Q: The target is phage tail protein E from Arsenophonus, possibly just one domain of it: MKKTSNILTINLEEPISRGETPISQVTLRKPQVGDLRGVQLSPLMQMDIDAMIKVLPRIMTSSLNEQEMRQMSPGDFFNLANELGLFLLPKSVTADFPTP

The starting minibinder is: SREEILRQIRRIYRQFGFSDEEVEIASRPAERIYDRAERKARRFLAEHGLGDEDFVPVFIFVYFMVGGPRFIRRIRRRRQQ

Structure prediction before any mutation:
């Protein structure tokens, strides 16, 4: 049996608080159609923060709530949003640019 | 217009919480990223039979996907200095 898994582990440059145990790592999987439910594609394409906060927790192995998402540094949050966008974008659009 | 789109892109960076200095860093390569993103966005529109009404959202999406990783790398490098 073949498992199809596209899991990406992202280390947060600035850990976030969850009680007394900081969160320093986030794991994202490739989104499925159900993960986009209730979120319009156009806001996601325009990097709308509220749309990103709705979708990103749905594709995390260990989900963050909205308060935790909003605690994230701009760079770390932008990095996660960018990775979600890359999952959604056809390779023909992204192929010419290096990734970090 | 090009200037209006670039103002919207800067606004989006600010909404993420980047500082004015960081937004200026994101703006420096705008000409090269803009032209590449425009070509890719136009290709996408043509391939999917979409009209000019969809250009702006597609362009913004492509712009951030094309330029975002480089911007993050540059910001992080400056912090290490």
């Amino acid at each position: 049996m073949k498992k199809t898994s596209n899991i990406l582990t992202i280390n947060l440059e600035e850990p976030i608080s969850r009680g007394e145990t900081p969160i320093s790592q986030v794991t994202l999987r490739k989104p499925q159609v159900g993960d986009l439910r209730g979120v319009q594609l156009s806001p996601l394409m325009q990097m709308d923060i509220d749309a990103m906060i709705k979708v990103l927790p749905r594709i995390m192995t260990s989900s963050l709530n909205e308060q935790e998402m909003r605690q994230m540094s701009p760079g770390d949050f932008f990095n996660l949003a960018n990775e979600l966008g890359l999952f959604l974008l056809p390779k023909s659009v992204t192929a010419d640019f290096p990734t970090p | 217009s090009r200037e209006e789109i670039l103002r919207q892109i800067r606004r989006i960076y600010r909404q993420f919480g980047f500082s004015d200095e960081e937004v200026e860093i994101a703006s420096r390569p705008a000409e090269r990223i803009y032209d590449r993103a425009e070509r890719k966005a136009r290709r996408f529109l043509a391939e999917h039979g979409l009209g000019d009404e969809d250009f702006v959202p597609v362009f913004i999406f492509v712009y951030f996907m094309v330029g975002g990783p480089r911007f993050i790398r540059r910001i992080r490098r400056r912090r290490q200095q």

A: All structures and binding changes here are computed predictions, not laboratory measurements.

Q: The first trial combines F61I and R73Q in the binder's fourth helix. Phe61 lies against target Met45, Gly85 and Leu89, with a backbone hydrogen bond to Met45; Arg73 has no steady partner. Is this an upgrade?

A: No, a large predicted downgrade, with no reliable placement on the target. The smaller, branched isoleucine may cover that nonpolar patch poorly, though R73Q could contribute.

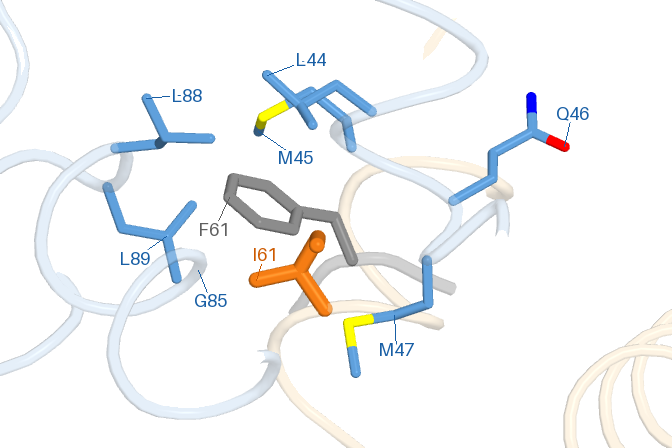
F61I near target Met45, Gly85 and Leu89, with the old side chain gray, the new one orange and target residues blue. Throughout, dashed lines are the polar contacts of just the one model drawn; some don't hold up in repeat predictions, and the text doesn't count them.

Q: Binder Phe16, in the first helix, nestles among target Met47, Ile49, Phe77, Phe78 and Ala81, while binder Arg76 forms salt bridges with target Glu13 and Asp76. Do F16E and R76Q leave binding better or worse?

A: Far worse in the prediction, and the pose becomes uncertain. Burying glutamate in an oily pocket is probably costly, and neutral glutamine cannot keep the salt bridges.

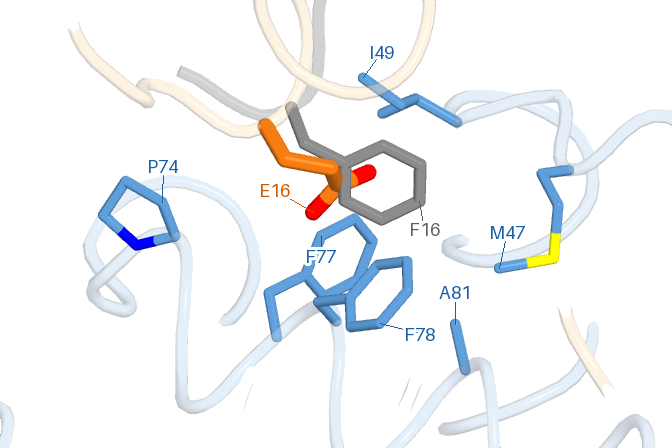
F16E, overlaid on the earlier pose, near target Met47, Ile49, Phe77 and Phe78.

Q: Binder Phe44, in the third helix, rests on target Pro90, and binder Ile60 on target Gln46. How does F44S with I60S and F61W change binding?

A: It erodes predicted binding, leaving no dependable pose. The serines remove nonpolar surface and tryptophan may crowd the Phe61 site, but their effects cannot be separated.

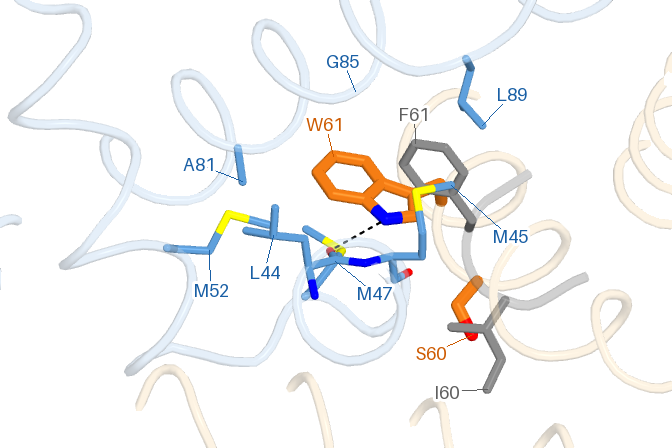
F61W and I60S near target Met45, Met47, Gly85 and Leu89.

Q: Binder Ile12 grazes target Gln46 and Met47, and binder Arg36 leans on target Asp96. Is I12L with R36A and F44Y, at the Pro90 contact, an upgrade?

A: No, a computed downgrade, with the binder's position unresolved. Alanine removes a positive charge beside an aspartate, and tyrosine adds a hydroxyl near nonpolar surface; either might matter.

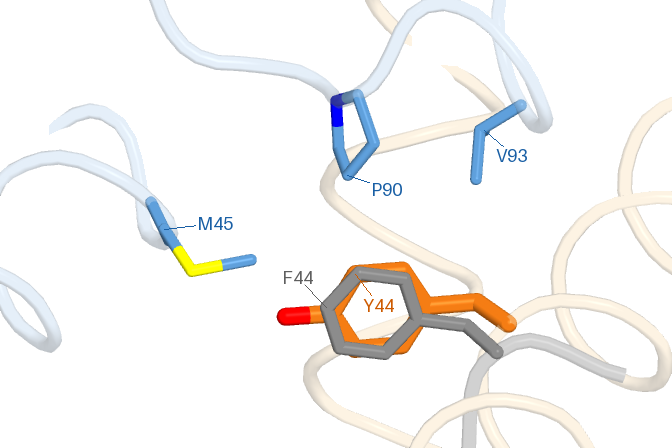
F44Y near target Met45, Pro90 and Val93.

Q: I60N and F61V alter the binder neighbors that meet target Gln46 and the Met45 patch. Better or worse than the current lead, which is still the starting design?

A: Predicted to be worse, and no convincing complex emerges. Asparagine is polar and valine is short, so together they probably thin the helix's hydrophobic face.

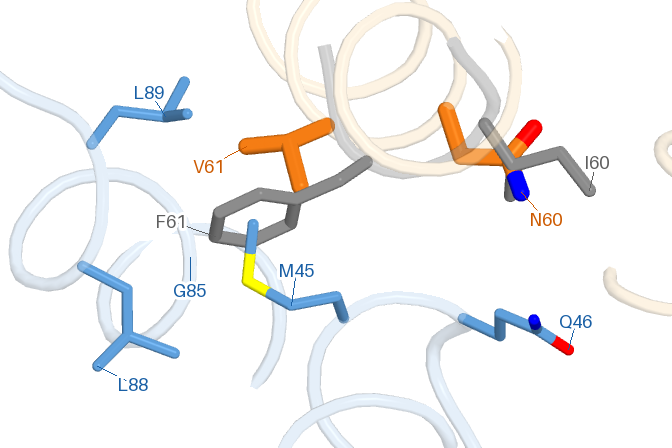
F61V and I60N near target Met45, Gln46 and Leu89.

Q: Next come F44L, V66L and G67M. Binder Phe44 sits on target Pro90, binder Val66 touches target Phe97, and binder Gly67 has no regular contact. What happens to binding?

A: Predicted binding gets a boost, and all three substitutions enter the current lead. Leu44 only brushes target Leu89 and Val93, Leu66 keeps Phe97, and Met67 finds no steady partner. Elsewhere, binder Ile12 settles onto target Met47, while binder Gln15 hydrogen-bonds to that residue's backbone and touches target Ile49. Replacing glycine may steady the helix, but no single substitution can be credited.

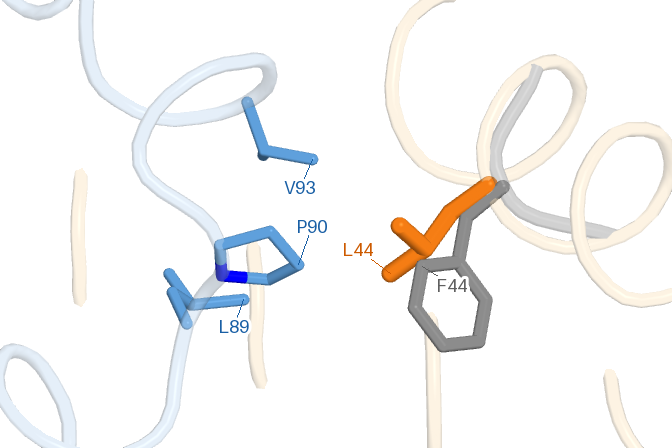
F44L near target Leu89, Pro90 and Val93.

Q: Besides that hydrogen bond, binder Gln15 now touches target Asp48 and Ile49. Binder Pro57, in the fourth helix, meets target Gln46. Is Q15Y with P57L an upgrade?

A: No, a steep modelled downgrade, without a trustworthy pose. Tyrosine may be unable to reproduce the hydrogen bond, and leucine may fit less neatly than compact proline.

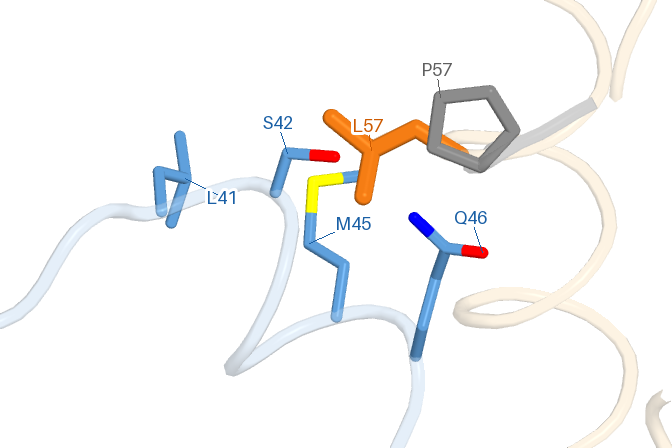
P57L, overlaid on the earlier pose, near target Ser42, Met45 and Gln46.

Q: Binder Met65 lies among target Asn82, Gly85, Leu86, Leu89 and Phe97. Binder Arg36 now skims target Asp96 and Phe97, and Pro57 still meets Gln46. Do R36L, P57N and M65K bind better or worse?

A: Much worse, as predicted, and the docking is uncertain. Lysine is the likeliest culprit, since it brings a charge into largely nonpolar surroundings, although it is not tested alone.

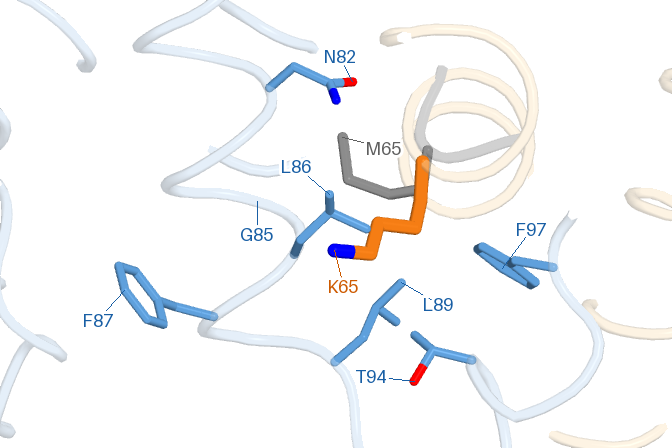
M65K, overlaid on the earlier pose, near target Asn82, Leu86, Leu89 and Phe97.

Q: Binder Phe64 contacts target Met47 and Phe78, whereas Arg73 still lacks a partner. How does F64Y with R73L affect binding?

A: It sharply erodes computed binding, and no clear pose survives. Tyrosine's hydroxyl may be buried without a hydrogen-bond partner. However, both trials that replace Arg73 fare badly, so an indirect role for it remains possible.

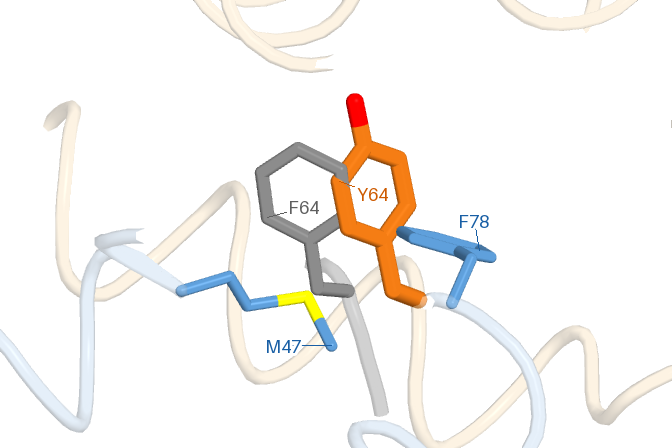
F64Y near target Met47 and Phe78.

Q: Binder Phe18, in a loop, covers target Pro74, Gly75 and Phe78. Is F18Q with I60S, at the Gln46 contact, an upgrade?

A: No, a major predicted downgrade, with no settled arrangement. Both substitutions trade hydrophobic side chains for polar ones, and glutamine probably covers the target's proline and aromatic ring poorly.

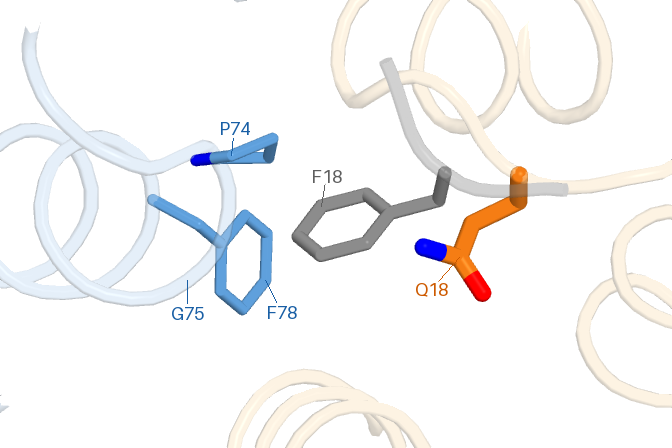
F18Q near target Pro74, Gly75 and Phe78.

Q: Binder Phe71 also touches target Phe78, and binder Arg76 still pairs with target Glu13 and Asp76. Do F71S and R76Q leave binding better or worse?

A: Far worse in the model, which cannot place the binder with confidence. Removing an aromatic contact and the salt bridges together could explain it.

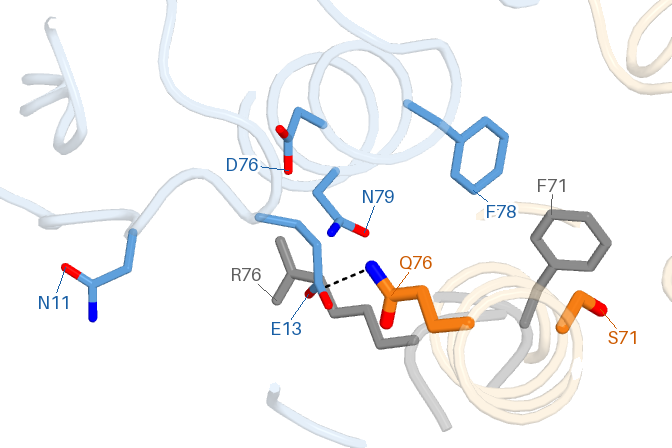
R76Q and F71S near target Glu13, Asp76 and Phe78.

Q: Binder Ile12 rests on target Gln46 and Met47, Arg36 skims Asp96 and Phe97, and Phe61 now reaches target Leu88 as well as its original patch. What do I12Y, R36Y and F61V do?

A: They greatly weaken predicted binding and leave the pose in doubt. Valine again may underfill the Phe61 site, while the bulky tyrosines could add problems of their own.

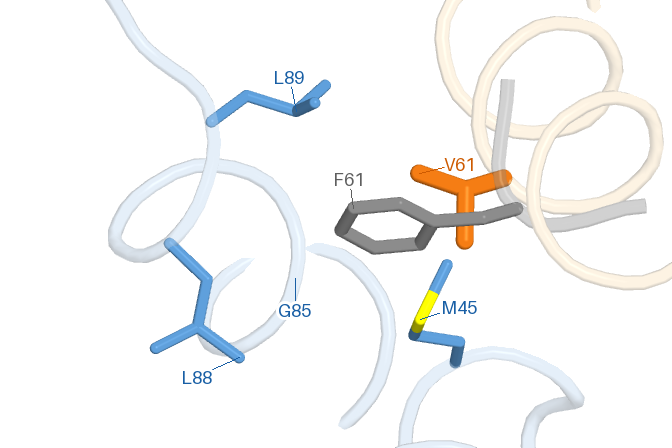
F61V, overlaid on the earlier pose, near target Met45, Gly85, Leu88 and Leu89.

Q: Binder Glu47 makes only glancing contact with target Ser92, and Pro57 remains against Gln46. Is E47Q with P57Y an upgrade?

A: No, a computed downgrade. Binder Gln47 and Tyr57 keep the same partners, and binder Met65 gains target Met47, but binder Ile60 loses Gln46. The large tyrosine may displace Ile60 from their shared partner.

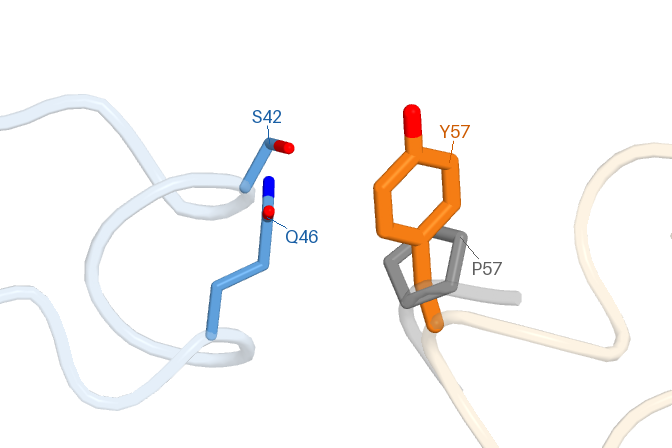
P57Y near target Ser42 and Gln46.

Q: Binder Lys40, in the third helix, forms a salt bridge with target Asp96 and touches Phe97. Binder Ile72, in the fourth, meets target Phe78 and Asn79. Are K40L and I72L better or worse than the current lead?

A: Far better in the prediction, so both carry forward. Leu40 lies against Asp96 and Phe97, and Leu72 keeps the same partners. Binder Arg43 takes up a salt bridge with Asp96 and hydrogen-bonds to the backbone of target Ser92, while binder His48 reaches target Pro90. Gln15 loses its hydrogen bond, and Arg76 its packing on Glu13 and bridge to Asp76. Leucine may suit the Phe97 ring better than lysine, and it favors helices more than isoleucine does, so either substitution could help.

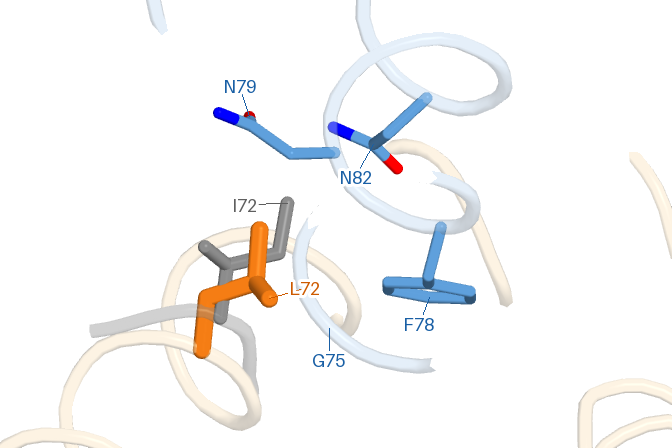
I72L near target Gly75, Phe78 and Asn79.

Q: Binder Phe61 still spans target Met45, Gly85, Leu88 and Leu89, Phe64 meets Met47 and Phe78, and binder Arg77 has no lasting contact. How does F61L with F64V and R77E change binding?

A: It severely erodes modelled binding. Val64 keeps its partners and Glu77 has none, but Leu61 touches only target Met45 and Met47. Gln15 regains its hydrogen bond, yet binder Val58, Ile60 and Val62 lose target Met45, Gln46 and Phe97, respectively. Shrinking both aromatic side chains probably loosens the helix's fit.

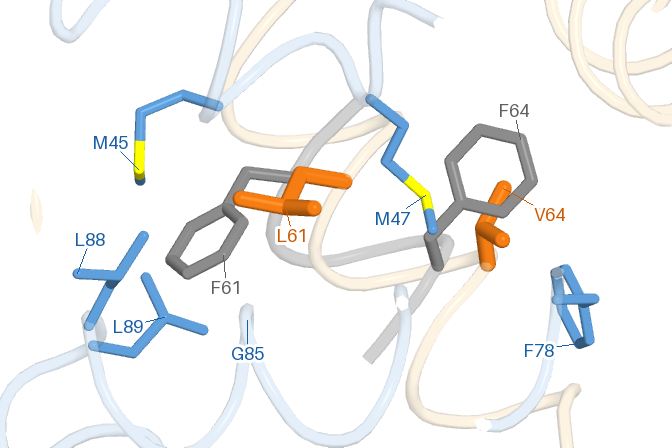
F61L and F64V near target Met45, Met47, Phe78 and Leu89.

Q: Binder Arg43 holds target Ser92 and Asp96, and binder Pro69, in the fourth helix, touches target Pro98. Is R43K with P69K an upgrade?

A: Yes, a predicted upgrade, and both join the current lead. Lys43 gives up those polar links and rests on target Val93. Lys69 keeps Pro98 and adds a salt bridge to target Glu83, while Arg76 again leans on Glu13. The new charge pair, or removing proline from a helix, may be responsible, though neither substitution is isolated.

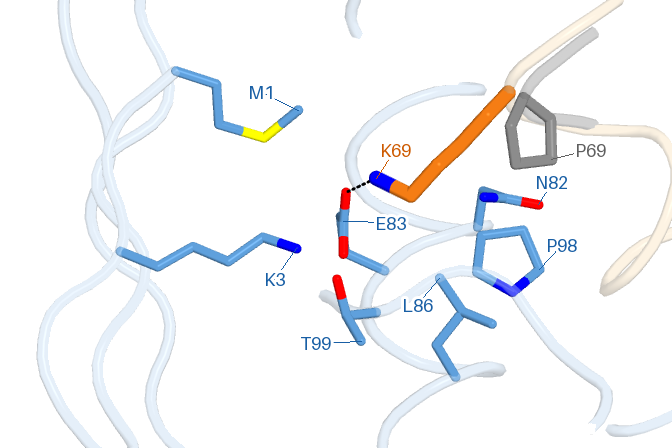
P69K near target Glu83, Leu86 and Pro98.

Q: Binder Leu44 now contacts target Pro90 and Val93, and Phe61 covers Met45, Gly85 and Leu89. Do L44F and F61W leave binding better or worse?

A: Predicted to be far worse. Phe44 keeps the same partners. Trp61 touches target Met45, Leu88 and Leu89 and hydrogen-bonds to the backbones of Met45 and Gly85. Binder Arg39 gains a salt bridge to Asp96, but Lys43 loses Val93 and Lys69 loses Pro98. The larger rings may shift the binder, though these contacts do not explain so large a drop.

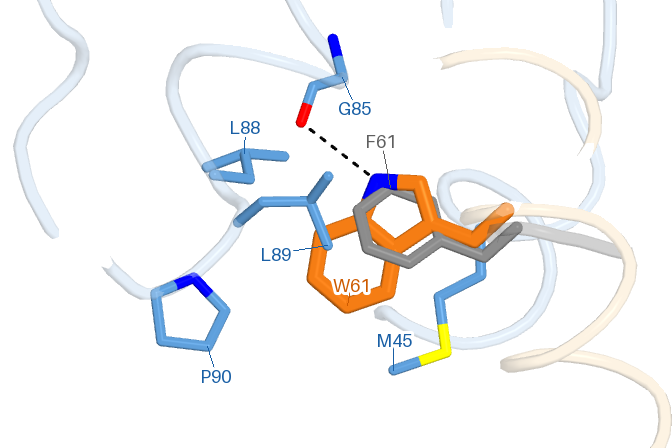
F61W near target Met45, Gly85, Leu88 and Leu89.

Q: Which design is best overall?

A: The one carrying K40L, R43K, F44L, V66L, G67M, P69K and I72L. It has a confidently modelled interface and is predicted to bind far better than the start: SREEILRQIRRIYRQFGFSDEEVEIASRPAERIYDRAERLARKLLAEHGLGDEDFVPVFIFVYFMLMGKRFLRRIRRRRQQ

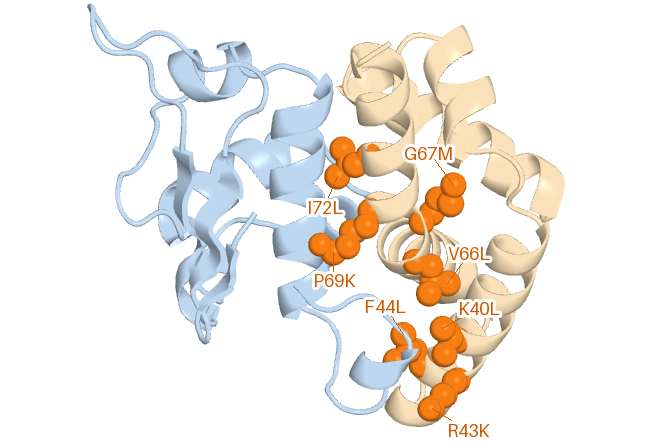
The final complex, with the target pale blue, the binder pale orange and side chains that differ from the start as orange spheres.

Q: What does this target want from a binder?

A: The predictions favor a broad hydrophobic face. Binder Phe16, Phe18, Phe64 and Phe71 gather around target Phe78, with Phe16 and Phe64 also reaching Met47. Binder Phe61 and Met65 cover the area around target Gly85 and Leu89. Every trial replacing Phe61, whether with something smaller or larger, loses ground.

Around that center, they favor leucines at binder positions 40 and 66 against target Phe97, at 44 against Pro90 and Val93, and at 72 against Phe78. Binder Pro57 and Ile60 are worth keeping beside target Gln46. Positive charges suit the acidic rim, with binder Lys69 at target Glu83, Arg76 at Glu13 and Arg79 at Glu14, although an individual salt bridge can be lost while predicted binding improves.

They disfavor charged or polar groups in the hydrophobic center, shrinking its aromatic side chains, and extra bulk at binder positions 57 and 61. Since every trial combines substitutions, each single-position preference remains an inference.